Scientist: The target is a bacterial YbjN domain-containing protein: MITDFLHKCGDTDKEFVSENEWWVVSGSVKVQIFLTNMEENAELVVAANLFPYPEQNAEVNAYVLKLNGTLKLKGVSFGIRNQHLILSYIRPVQGLDPGELEWIIASIAVIADEYDDFLIEKFKL

The starting nanobody, numbered sequentially, is: QVQLQESGGGLVQAGGSLRLSCAVSGISVDWLSTYWYRQAPGKQRELVAIINFFGVINYADSAKGRFTISRDNTKNTVYLQMDNLKPEDTAVYYCNAKSSRGDYWGQGTQVTVSS

All structures and binding outcomes here are computed, not measured.

What does D30N/S33H/N52L do to the binder?

Colleague: It is predicted to be severely damaging. In the starting design, our template, CDR1 residues D30 and S33 hydrogen-bond to target N82 and Q32, while N52 in CDR2 only grazes the target. The candidate has no reliable docking position, and no single mutation can be blamed.

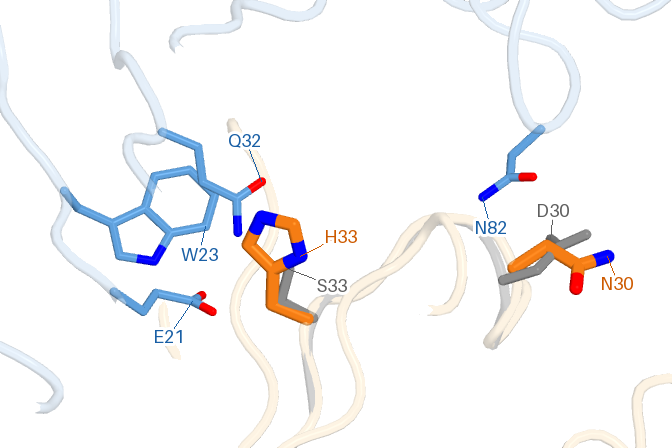
S33H and D30N overlaid on the template's pose near target E21, W23, Q32 and N82, with old side chains gray, new ones orange and target residues blue. Throughout, dashed lines are the polar contacts of just the one model drawn; the discussion ignores those that don't recur across predictions.

Scientist: What about W31->L in CDR1?

Colleague: That is also predicted to be very damaging. The tryptophan rests against target P52 and H84 and hydrogen-bonds to the N82 backbone. Leucine touches N82, Q83 and H84, but it misses P52 and has no ring NH to donate that bond.

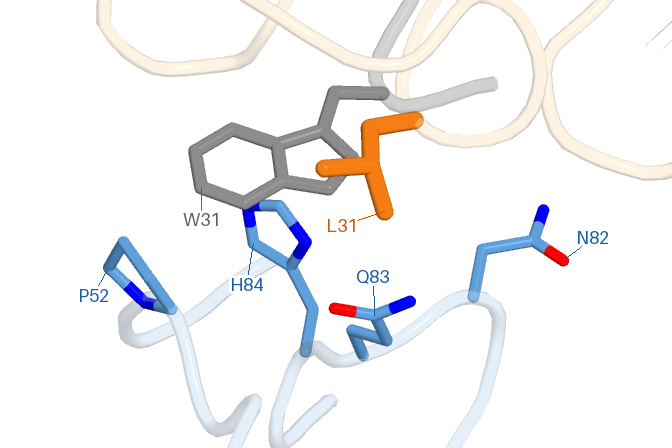
W31->L beside target P52, N82, Q83 and H84.

Scientist: And S33->E/F53->Y?

Colleague: The prediction is heavily damaging. The template's S33 bonds to target Q32, and F53 in CDR2 sits among target N49, R81, N82 and H84. The candidate cannot be placed with confidence. Both mutations add bulk, so either might crowd the interface.

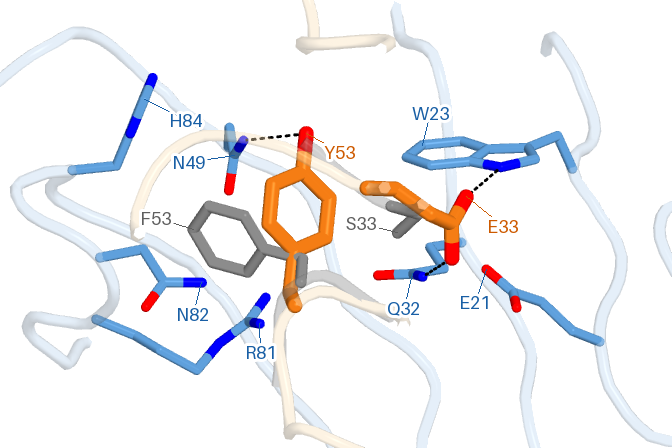
F53->Y and S33->E with target Q32, N49, R81, N82 and H84.

Scientist: How does S28->P in CDR1 fare?

Colleague: It is predicted to be advantageous and becomes the template. Neither residue keeps a steady hold on the target, although binder W31 gains a hydrogen bond to target Q83. Proline may stiffen the loop in a useful shape, but that is an inference.

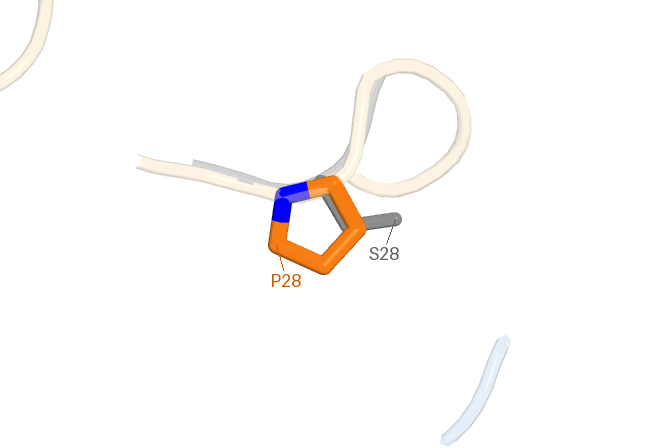
S28->P, with no target residue near enough to draw.

Scientist: What happens with I50->W/F54->L/R101->K?

Colleague: The combination is predicted to be strongly damaging. In the template's CDR2, I50 leans on target E21, and F54 lies against F34, A47, R81 and I86. R101 in CDR3 hardly reaches the target. No dependable complex emerges, so the CDR2 mutations are only suspects.

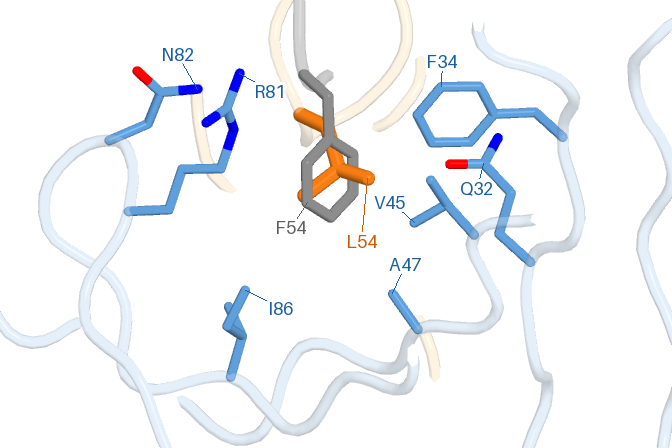
F54->L with target F34, A47, R81 and I86.

Scientist: And G55->D/K98->Q/S99->D?

Colleague: These are predicted to be advantageous together, and all enter the template. In CDR2, D55 forms a salt bridge with target R81, which glycine only brushed. In CDR3, Q98 trades lysine's salt bridge with target E15 for hydrogen bonds to E15, W23 and K30, while D99 keeps serine's backbone bond to K30. Removing a positive charge and adding a negative one may suit that nearby target lysine, though the credit is shared.

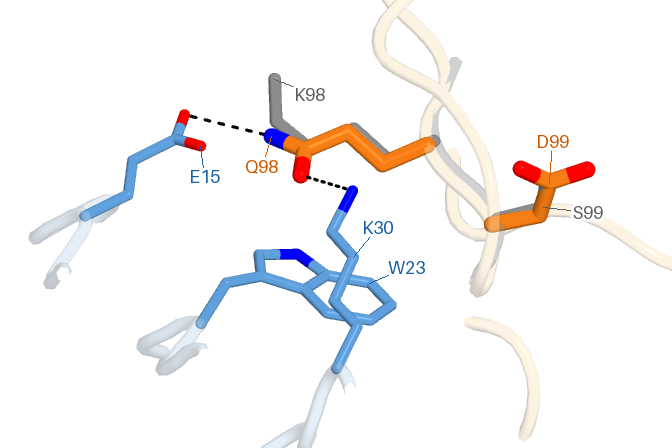
K98->Q and S99->D near target E15, W23 and K30.

Scientist: What comes of N58->Y/D103->R?

Colleague: The pair is predicted to be advantageous and is carried forward. In CDR2, Y58 gives up asparagine's hydrogen bond to target N20 but spreads across S18, E19, N20 and M38. In CDR3, D103 put a negative charge beside target E15, whereas arginine makes a salt bridge there. Either could help, even though binder Q98 loses its bond to target W23.

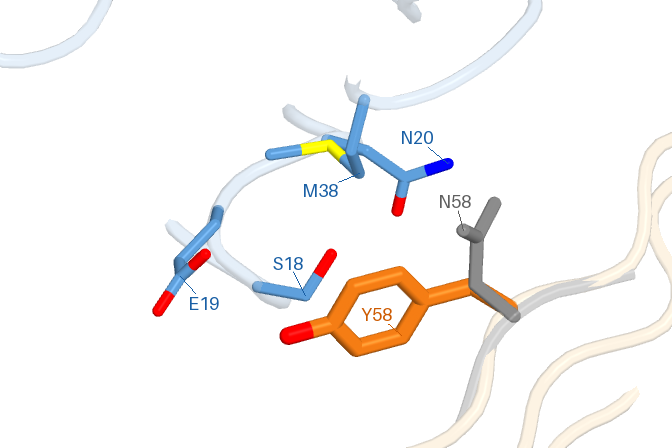
N58->Y against target S18, E19, N20 and M38.

Scientist: What about S33->R alone?

Colleague: It is predicted to be severely damaging. Serine bonds to Q32 on a target strand, and with arginine no trustworthy arrangement appears. Histidine and glutamate also came with large losses, alongside other mutations, which suggests little room here for bigger side chains of any charge.

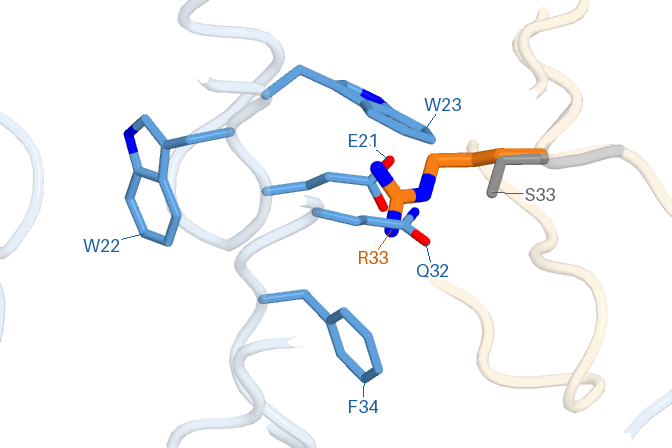
S33->R overlaid on the template's pose near target E21, W23, Q32 and F34.

Scientist: How about W31->M?

Colleague: Methionine is predicted to be damaging. It still meets target Q83 and H84, but it loses tryptophan's contact with P52 and the hydrogen bonds to N82 and Q83. A flexible chain apparently cannot replace the broad ring.

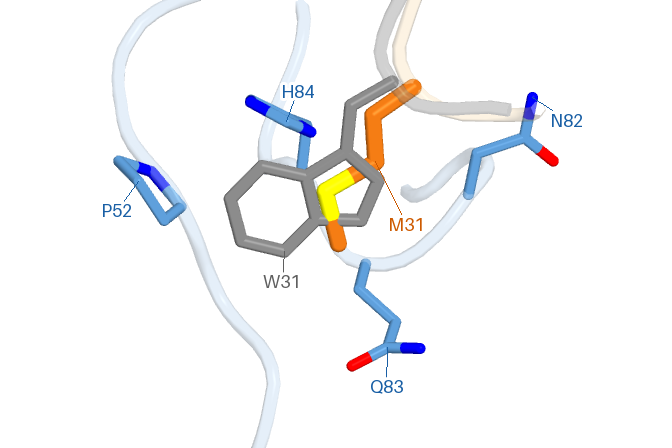
W31->M beside target P52, N82, Q83 and H84.

Scientist: And D55->S?

Colleague: That is predicted to be tolerated, with about the same result as the template, which keeps D55. Serine loses the salt bridge to target R81, and binder F53 loses its backbone bond to that arginine. The bridge therefore seems dispensable, hinting that the earlier gain owed more to the CDR3 mutations.

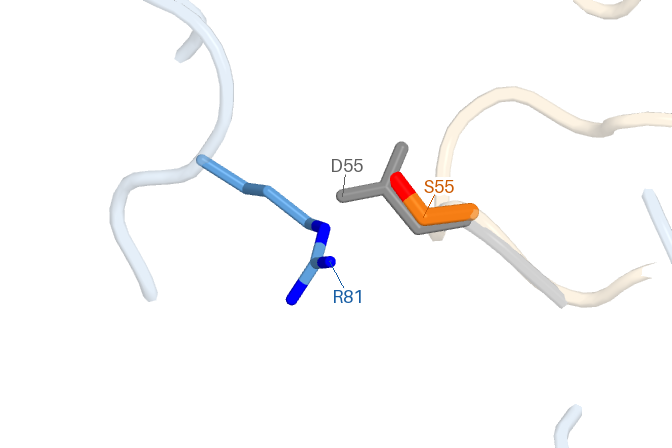
D55->S next to target R81.

Scientist: What does F53->W do?

Colleague: The modelled effect is damaging. Tryptophan adds a hydrogen bond to target Q32 and reaches A47 and I86, but it gives up phenylalanine's packing against N82 and H84. Binder W31 also loses its bond to target Q83, and framework L47 leaves target V17 and S18. The larger ring may shift how the whole nanobody sits.

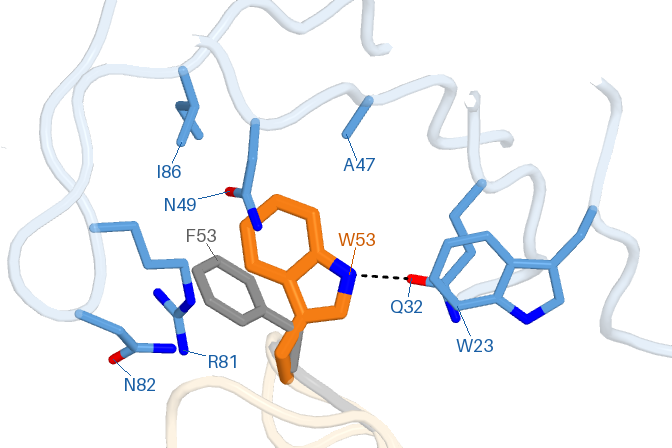
F53->W with target Q32, A47, N49, R81, N82 and I86.

Scientist: And Y35->T/Q98->V/S100->Y?

Colleague: This candidate is predicted to be highly damaging. Y35 in CDR1 covers target V17 and E21 and hydrogen-bonds to E21 and W23, while threonine scarcely reaches V17. V98 still touches target W23 but lacks glutamine's bonds to E15 and K30. Y100 in CDR3 gains contact with target P52, which seemingly cannot offset those losses.

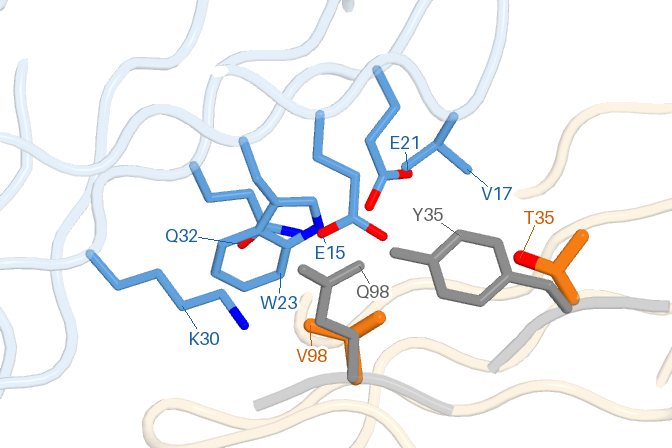
Q98->V and Y35->T near target E15, V17, E21, W23 and K30.

Scientist: How does N52->M turn out?

Colleague: It is predicted to be damaging. In the current template, N52 hydrogen-bonds to target E21. Methionine lies against E21 and F34 without that bond, while binder L47 and I50 lose their target contacts. A compact polar residue probably fits better beside this glutamate.

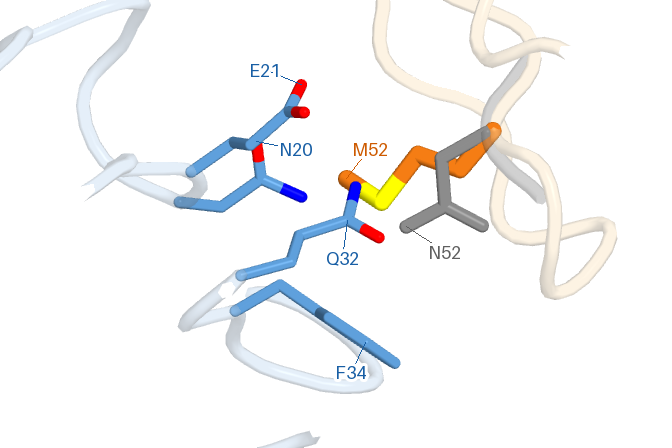
N52->M near target E21 and F34.

Scientist: What about Y58->K?

Colleague: Lysine is predicted to be damaging. It forms a salt bridge with target E21 and hydrogen bonds to the backbone of N20 and L35, but it abandons tyrosine's contacts with S18, E19 and M38. Broad coverage of these loops seems worth more than the added polar bonds.

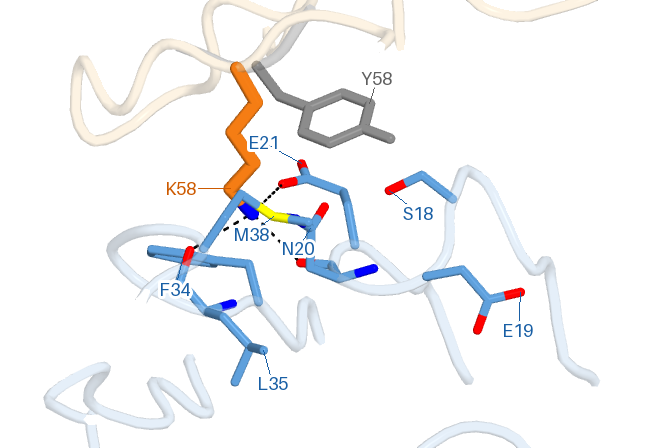
Y58->K with target S18, E19, N20, E21, L35 and M38.

Scientist: And F54->Q/V56->L/R103->D?

Colleague: Together they are predicted to be very damaging. They remove the F54 ring from a largely hydrophobic target patch, enlarge CDR2's V56 where it meets target F34 and T36, and restore the negative charge by target E15. The candidate has no credible bound position, so these effects cannot be separated.

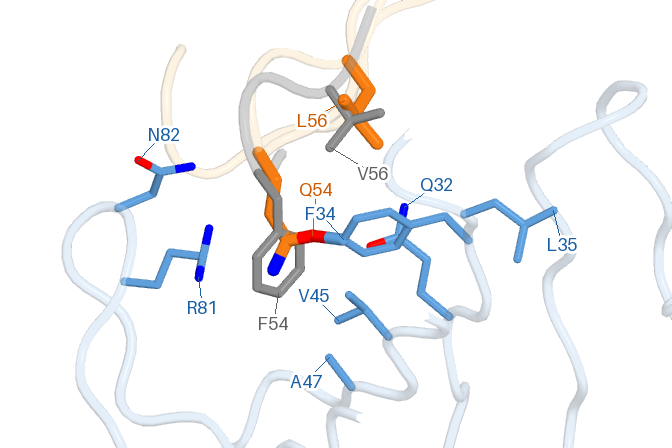
F54->Q and V56->L near target F34, A47 and R81.

Scientist: What is the result of W31->I/G102->D?

Colleague: It is predicted to be strongly damaging. Of tryptophan's target partners, isoleucine keeps only H84, and binder F53 slips off target N49 and H84. Position 102 in CDR3 only skims target K30 as either glycine or aspartate. Given the leucine and methionine results, losing W31 is the likelier cause.

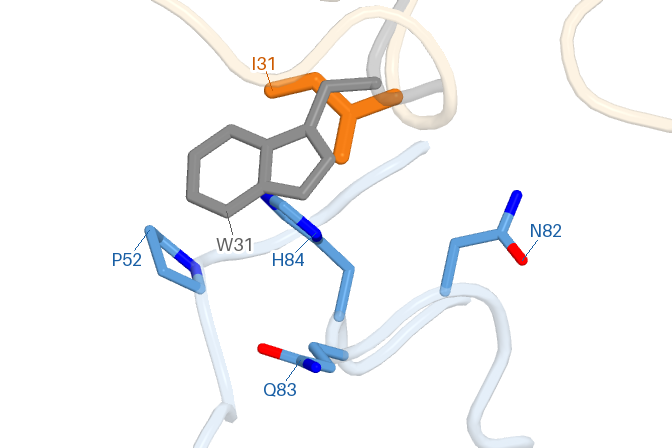
W31->I beside target P52, N82, Q83 and H84.

Scientist: Which design comes out best overall?

Colleague: The template carrying S28->P/G55->D/N58->Y/K98->Q/S99->D/D103->R. It is predicted to be far better than the start, with a confidently modelled interface. Its sequence is: QVQLQESGGGLVQAGGSLRLSCAVSGIPVDWLSTYWYRQAPGKQRELVAIINFFDVIYYADSAKGRFTISRDNTKNTVYLQMDNLKPEDTAVYYCNAQDSRGRYWGQGTQVTVSS

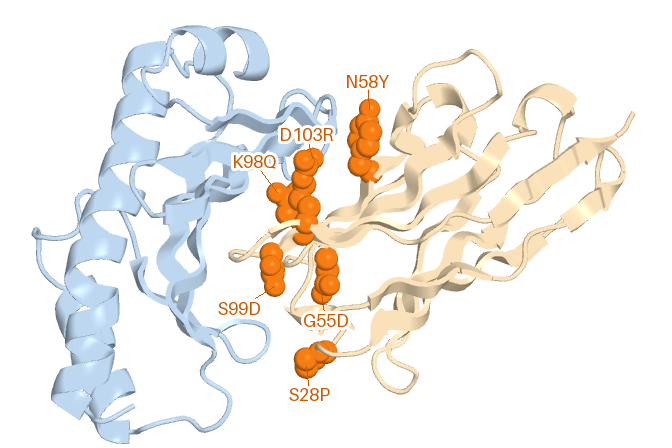
The final complex, with the target pale blue, the binder pale orange and side chains that differ from the start as orange spheres.

Scientist: So what does this target want from a binder?

Colleague: The predictions favor aromatic side chains fitted to its strands and adjoining loops. On the binder, that means tryptophan at 31 against target P52 and N82 to H84, phenylalanine at 53 by N49 and R81, and tyrosine at 58 over S18 to N20 and M38. F54 on the patch around target F34 and Y35 at E21 and W23 look worth keeping too, although both were changed only in combinations.

They also favor small polar residues at binder 33 and 52, bonding to target Q32 and E21, and proline at 28. In CDR3, the favored set is Q98 and D99 near target K30, with R103 opposite E15. The charge at binder 55 appears optional.

They argue against aliphatic replacements for W31, extra bulk at 33, 52 or 53, and probably an acidic residue facing target E15. A new salt bridge or hydrogen bond is not expected to help here when it costs the existing aromatic fit.